Mutational analysis of a nanobody designed against a bacterial MmcQ/YjbR family protein

The target is a bacterial DNA-binding protein of the MmcQ/YjbR family.

Target sequence: MDDVQLERVRRLCLRFPEAWEKLSHGEPNFFTGKRVFTSFAGQYHEEGRAAIWVPAPPGDQEFLIEHQPEVFFKPPYVGHRGWVGIELERIDVEDLSDHIETAWRMIATKKLQKSYDLGEE

Starting nanobody, numbered sequentially along the chain: DVQLVESGGGLVQPGGSLRLSCAASGFTFSDYFMGWFRQAPGKEREFIGSITVGDGSTFYAVSEKGRFTISRDNSKNTLYLQMNSLRPEDTAVYYCAALRVSDGRTTPPYWGQGTLVTVSS

Structure prediction before any mutation:
């Protein structure tokens, strides 16, 4: 179950420019250049269900959790910085991809984002 | 394309009132939860409150103490924030946001560009 979810997250994250993966405390973290934009939380999630933690624009964490608390939560350690946790079994792949891209766009340089946008067209 | 445009900001005296508007286009306004946020200089973006699509139920952050009222006019695709008894600490850029709630989608919210409110004598 976690392996299936991890492979899905891997595919969604590693398509971005300069994306790469590094284990930290036994969990994969996904970087663009030197900065993390997605953390996989298979072992640190309190209920044992697979999740990711992503940075989110100011306000997103509160807005998402208020209206869809079955999908979104405040993660440990980074939640005070506005990161949002996403329950992977409760979100379809298209919406998950949109959230990961939003996180990547917060972290990636404008140059990388422009290169990515031209390549997607 | 989705656009959210805030207006109605400006300079107001302490104790005064101001009504902000958020004009929406490029989506079915009635399918969206709408929310207001603000960001004071040097501070994190702060949730003010939201309004649902259904019966128009509102939710407010406790820090507002009943001074602000959120409403919407679906015939004009417009969200409103009525602010009363304004204080200098209400000085901020005010943003509206839209969160899709229909058809089971859990996509990231849309955001406006903001309107500046300055409360000063």
């Amino acid at each position: 179950m976690d392996d299936v979810q991890l492979e899905r997250v891997r595919r969604l994250c590693l398509r971005f420019p300069e994306a790469w993966e590094k284990l930290s405390h036994g969990e994969p973290n996904f970087f663009t250049g030197k900065r993390v934009f997605t953390s996989f939380a298979g072992q640190y999630h309190e209920e044992g269900r697979a999740a990711i933690w992503v940075p989110a624009p100011p306000g997103d964490q509160e807005f998402l959790i208020e209206h869809q608390p079955e999908v979104f939560f405040k993660p440990p350690y980074v939640g005070h910085r506005g990161w949002v946790g996403i329950e992977l079994e409760r979100i379809d792949v298209e919406d998950l991809s949109d959230h990961i891209e939003t996180a990547w766009r917060m972290i990636a340089t404008k140059k990388l984002q422009k290169s990515y946008d031209l390549g997607e067209e | 394309d989705v656009q959210l445009v805030e207006s109605g900001g400006g300079l107001v005296q302490p104790g005064g009132s101001l009504r902000l508007s958020c004009a929406a286009s490029g989506f079915t306004f009635s399918d969206y939860f709408m929310g207001w946020f603000r960001q004071a200089p040097g501070k994190e973006r702060e949730f003010i409150g939201s309004i649902t699509v259904g019966d128009g139920s509102t939710f407010y952050a406790v820090s507002e103490k009943g001074r602000f009222t959120i409403s919407r006019d679906n015939s004009k695709n417009t969200l409103y924030l009525q602010m009363n008894s304004l204080r200098p600490e209400d000085t901020a850029v005010y943003y509206c946001a839209a969160l899709r709630v229909s058809d089971g989608r859990t996509t990231p919210p849309y955001w406006g560009q903001g309107t500046l409110v300055t409360v000063s004598s």

All structures and effects on binding are computed rather than measured, with each outcome reflecting how a structure prediction model rates the interface.

Step 1, T106V+T107P in CDR3, is superior by the score and becomes the current lead. The starting design has no reliable binding mode, whereas the new Val106 packs against target Gln68, Val71, Phe72 and Ile91, and its backbone hydrogen-bonds to target Asp95 and His99. Binder Pro107 rests on Asp95. Exchanging a hydroxyl for a methyl probably suits this largely hydrophobic patch, and proline may stiffen the loop, but neither mutation can be credited alone.

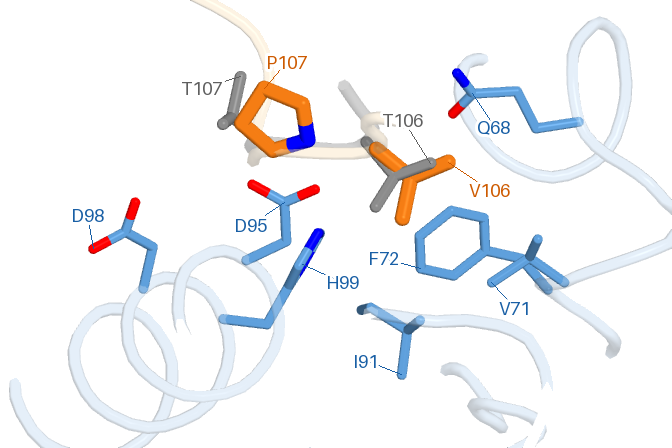
T106V+T107P near target Gln68, Val71, Phe72, Ile91, Asp95 and His99, with old side chains in gray, new ones in orange and target residues in blue. The close-ups each come from a single predicted structure, whose polar contacts are dashed; only those that persist from model to model count as bonds in the text.

Step 2, G104K in CDR3, is inferior by the score to the current lead. Binder Gly104 only grazes target Asp95, and the lysine variant cannot be placed with confidence. A nearby acid is evidently not enough to favor a positive charge, perhaps because the loop needs glycine's backbone freedom.

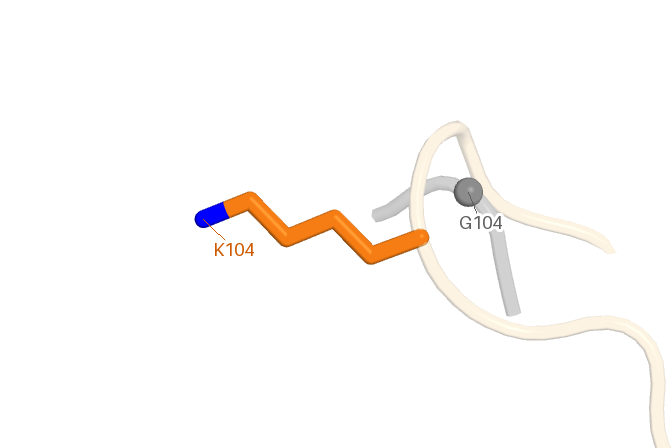
G104K, with no target residue near enough to be drawn.

Step 3 introduces A98T in CDR3 and is far inferior by the score. Binder Ala98 makes marginal contact with target Phe63, and threonine leaves the complex poorly defined. A larger, branched side chain may not fit at the base of the loop.

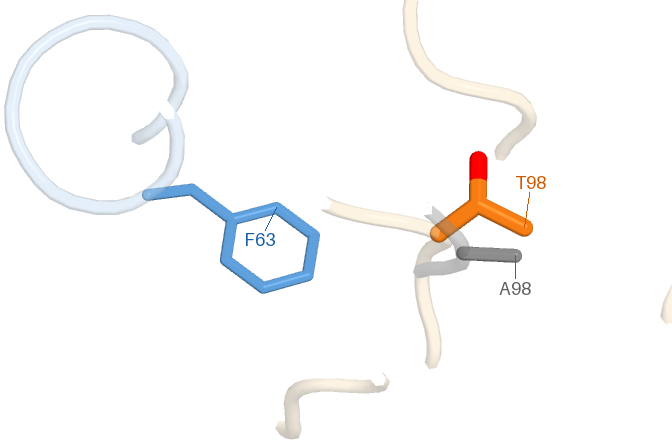
A98T overlaid on the earlier design's pose, beside target Phe63.

In step 4, the CDR3 pair V101T+V106P scores as far inferior. Binder Val101 has no consistent target contact, but Val106 fills the patch around target Val71 and Phe72 and makes backbone hydrogen bonds. The variant has no dependable placement. The contacts point to position 106 as the likelier cause, although this step does not separate the two mutations.

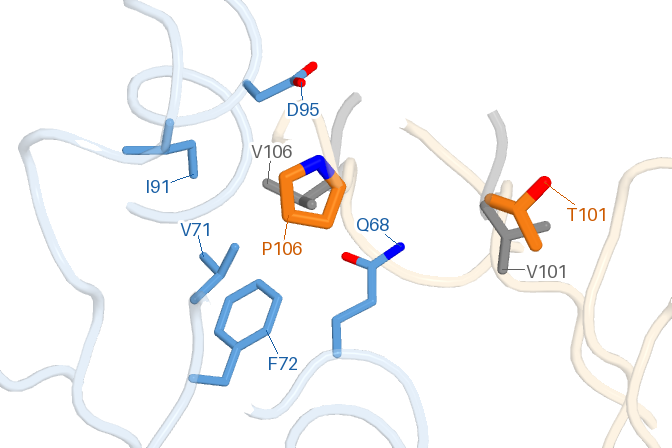
V101T+V106P with target Gln68, Val71, Phe72, Ile91 and Asp95.

Step 5, S50E+R100Q in CDR2 and CDR3, is inferior by a wide margin. Binder Ser50 packs against and hydrogen-bonds to target His67, while Arg100 just brushes target Gln68. No clear binding mode remains. Glutamate may be too long for the serine site, or be repelled by nearby target Glu66, but the loss of arginine could also contribute.

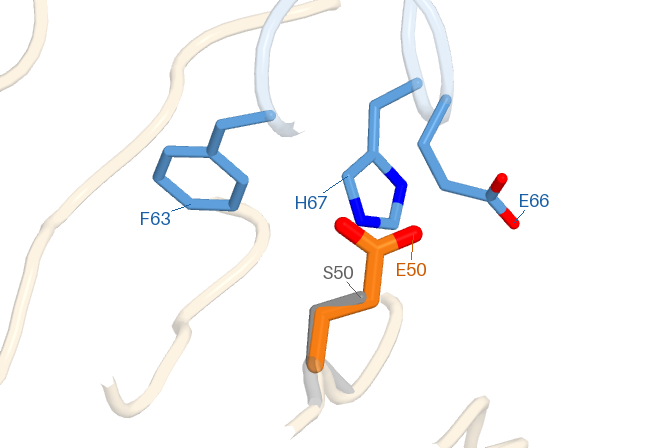
S50E superimposed on the earlier design's pose, with target Phe63, Glu66 and His67.

Step 6 places G104S in CDR3 and is inferior by the score. The complex stays defined, with glycine's faint contact to target Asp95 replaced by faint contacts to Asp92 and Asp95. These contacts do not explain the decline, but the results with both serine and lysine suggest a backbone preference for glycine.

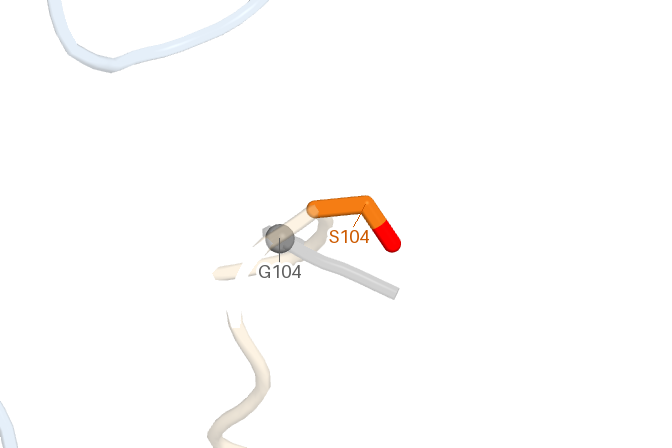
G104S, with no target residue within drawing range.

For step 7, P108R in CDR3, the score is far inferior. Binder Pro108 lies against Asp98 and His99 on a target helix, and with arginine the nanobody's position becomes uncertain. Although the surface is acidic, the compact ring and restrained backbone of proline appear to matter more than a complementary charge.

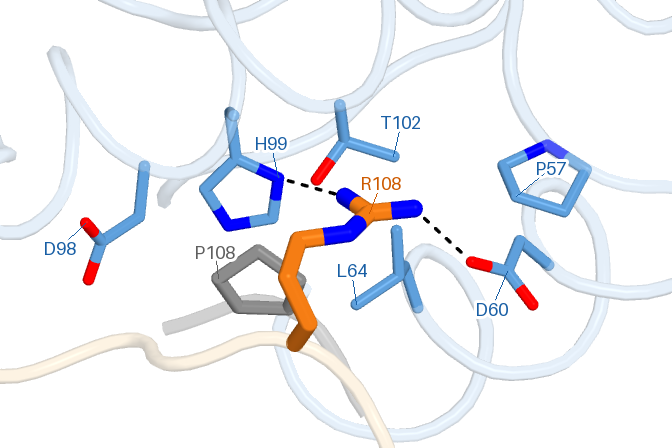
P108R among target Pro57, Asp60, Leu64, Asp98, His99 and Thr102.

Step 8 combines F59M+P108D, in CDR2 and CDR3, and is far inferior by the score. In the current lead, Phe59 leans on target Glu66 and Pro108 on target Asp98 and His99; the variant gives no reliable complex. Aspartate removes the proline ring and brings negative charge toward an acidic helix, either of which could hurt. The separate effect of F59M is unknown.

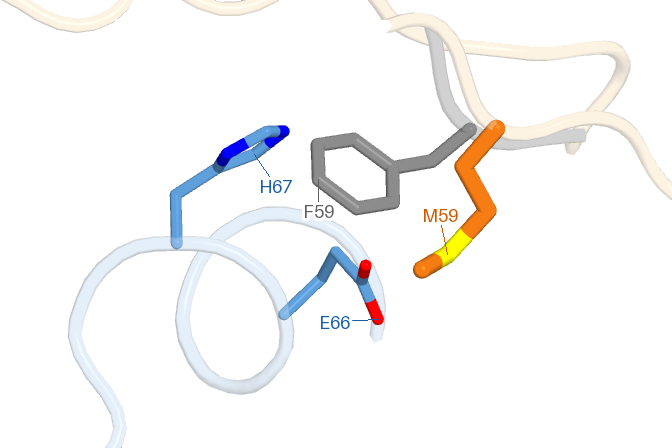
F59M overlaid on the earlier design's pose, next to target Glu66 and His67.

Step 9, V106P alone in CDR3, is far inferior by the score. Valine's packing against target Gln68, Val71, Phe72 and Ile91 gives way to an undefined binding mode, so this mutation is enough for a decline like that of step 4. Proline lacks an amide hydrogen and restricts the backbone, which plausibly disrupts the hydrogen bonding to target Asp95 and His99.

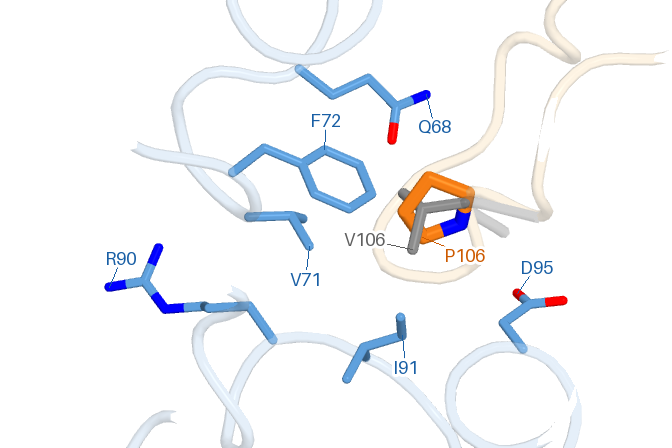
V106P with target Gln68, Val71, Phe72, Arg90, Ile91 and Asp95.

In step 10, A98F in CDR3 proves greatly inferior to the current lead. Alanine's light touch on target Phe63 does not develop into aromatic packing, and the nanobody is no longer confidently placed. Together with A98T, this suggests that binder position 98 has little room for anything beyond a methyl group.

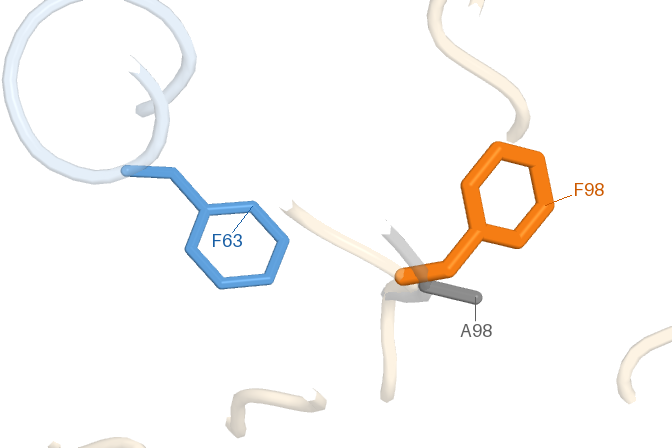
A98F superimposed on the earlier design's pose, beside target Phe63.

Step 11, F33V in CDR1, is far superior by the score and is carried into the current lead. Binder Phe33 packs only against target His67, whereas Val33 meets both Phe63 and His67, one helical turn apart. The smaller hydrophobic side chain probably lets this helix settle more closely onto the nanobody.

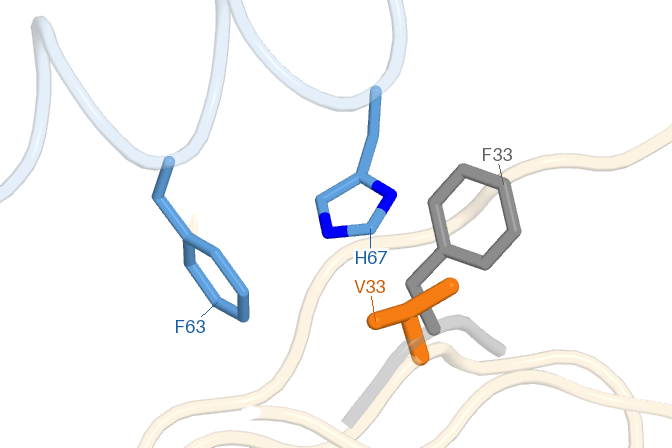
F33V with target Phe63 and His67.

With V101M in CDR3, step 12 is superior by the score and gives the next current lead. Binder Val101 by now makes glancing contact with target His67 and Gln68, and Met101 packs firmly against Gln68. The longer, flexible side chain likely spans a gap that valine cannot.

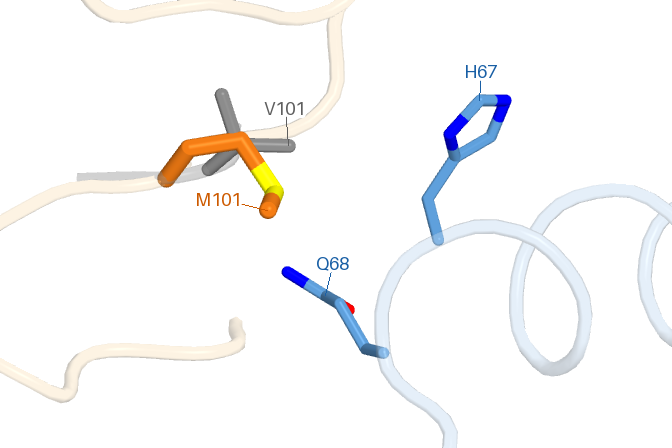
V101M with target His67 and Gln68.

Step 13, S50G+L99Q in CDR2 and CDR3, scores as far inferior. Binder Ser50 and Leu99 both pack against target Phe63 and His67, with the serine also hydrogen-bonding to His67 and the leucine reaching target Gln68. The variant has no trustworthy placement. Glycine removes a hydroxyl and glutamine puts a polar amide in a hydrophobic contact, so either could be responsible.

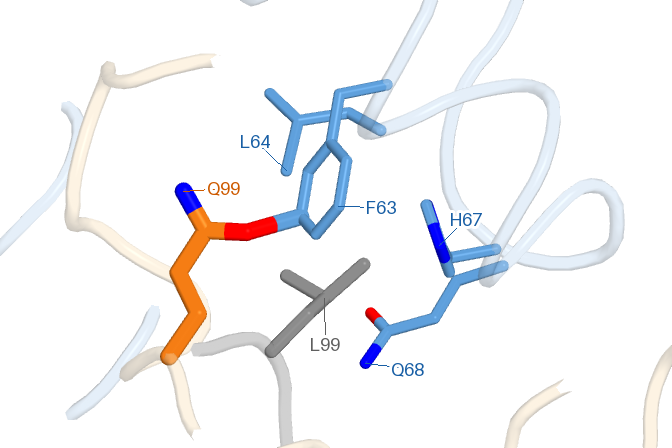
L99Q with target Phe63, Leu64, His67 and Gln68.

Step 14 pairs V33I+V106I, in CDR1 and CDR3, and is far inferior by the score. Binder Ile33 retains target Phe63 and His67. Ile106 keeps its backbone hydrogen bonds and its packing with target Gln68 and Phe72, but loses Val71 and Ile91. Elsewhere, binder Leu99 parts from Gln68 and Pro107 from target Asp95. The added bulk may lift CDR3 off its patch, though either isoleucine could cause the shift.

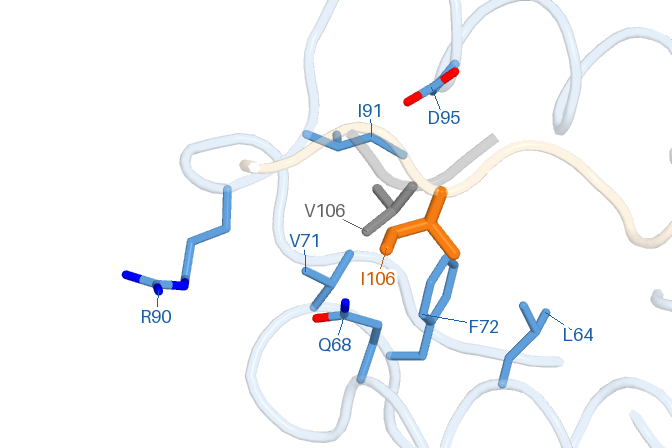
V106I among target Leu64, Gln68, Val71, Phe72, Ile91 and Asp95.

In step 15, V33Y+T52H, in CDR1 and CDR2, is inferior by a large margin. Binder His52 packs against target His67, which threonine only skimmed. However, Tyr33 holds His67 without target Phe63, and binder Met101 loses its packing with target Gln68. Tyrosine thus repeats the contact pattern of the original phenylalanine, suggesting that an aromatic ring is too large here, although a cost from His52 is not excluded.

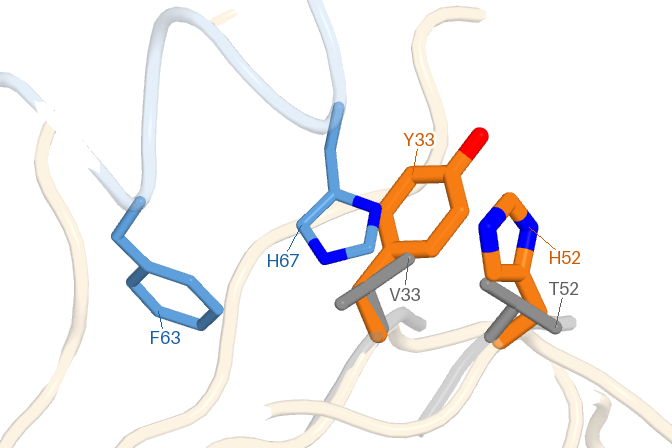
V33Y+T52H with target Phe63 and His67.

Step 16, R105T in CDR3, is far inferior by the score. Binder Arg105 forms salt bridges with target Asp92, Glu94 and Asp95 and packs against the last of these. Threonine makes only slight contact with target Gln68, Asp92 and Asp95, and binder Leu99 also loses its packing with target His67. This acidic cluster appears to call for both the reach and the charge of arginine.

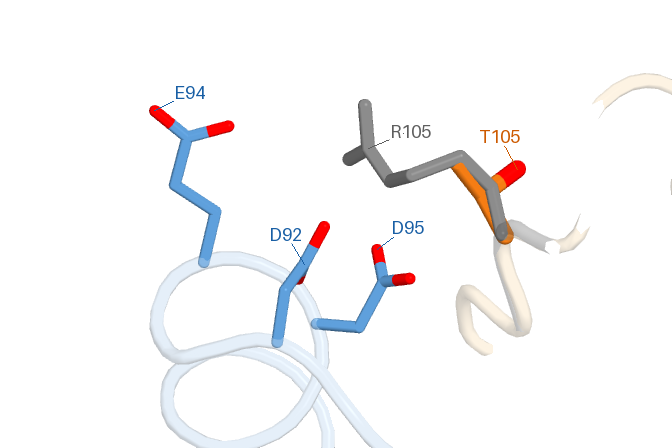
R105T with target Asp92, Glu94 and Asp95.

Step 17 introduces G35I in CDR1, and its score is far inferior to that of the current lead. Binder Gly35 sits at the edge of contact with target Phe63, and isoleucine leaves no well-defined complex. The absence of a side chain probably provides room for the target's aromatic ring.

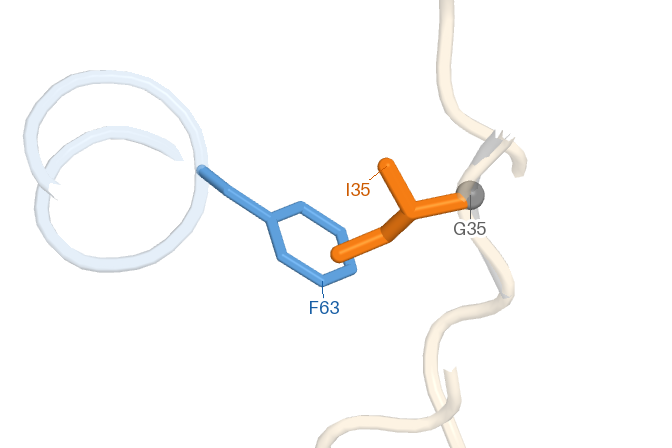
G35I overlaid on the earlier design's pose, beside target Phe63.

The best design overall is that of step 12, which carries F33V+V101M+T106V+T107P. It is far superior by the score to the starting nanobody and has a confidently predicted interface.

Final sequence: DVQLVESGGGLVQPGGSLRLSCAASGFTFSDYVMGWFRQAPGKEREFIGSITVGDGSTFYAVSEKGRFTISRDNSKNTLYLQMNSLRPEDTAVYYCAALRMSDGRVPPPYWGQGTLVTVSS

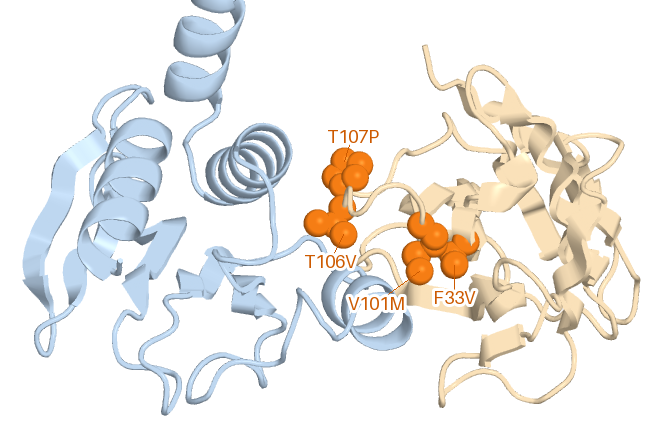
The whole final complex, with the target in pale blue, the binder in pale orange and the side chains that differ from the start as orange spheres.

The predictions favor a binder that cradles the target helix bearing Phe63 and His67 with compact side chains: valine at binder position 33, glycine at 35, a hydrogen-bonding serine at 50 and alanine at 98. Hydrophobic binder residues Phe37, Phe47, Ala97, Leu99 and Pro109 complete the surface around Phe63, and binder Phe59 meets target Glu66. In the framework, Glu44 and Arg45 contact target Pro58, and Arg45 forms a salt bridge with target Asp60, although no step tests these two positions.

Along CDR3, the predictions favor a long, flexible methionine at 101 against target Gln68, glycine at 104, and arginine at 105 facing target Asp92, Glu94 and Asp95. Binder position 106 is best served by valine, which fits target Val71, Phe72 and Ile91 while leaving its backbone free to hydrogen-bond. Prolines at 107 and 108 then lie along the acidic helix. The changes to avoid are added bulk at 33, 35 or 98, a side chain at 104, loss of the long cationic residue at 105, proline and possibly isoleucine at 106, and a charged replacement for Pro108.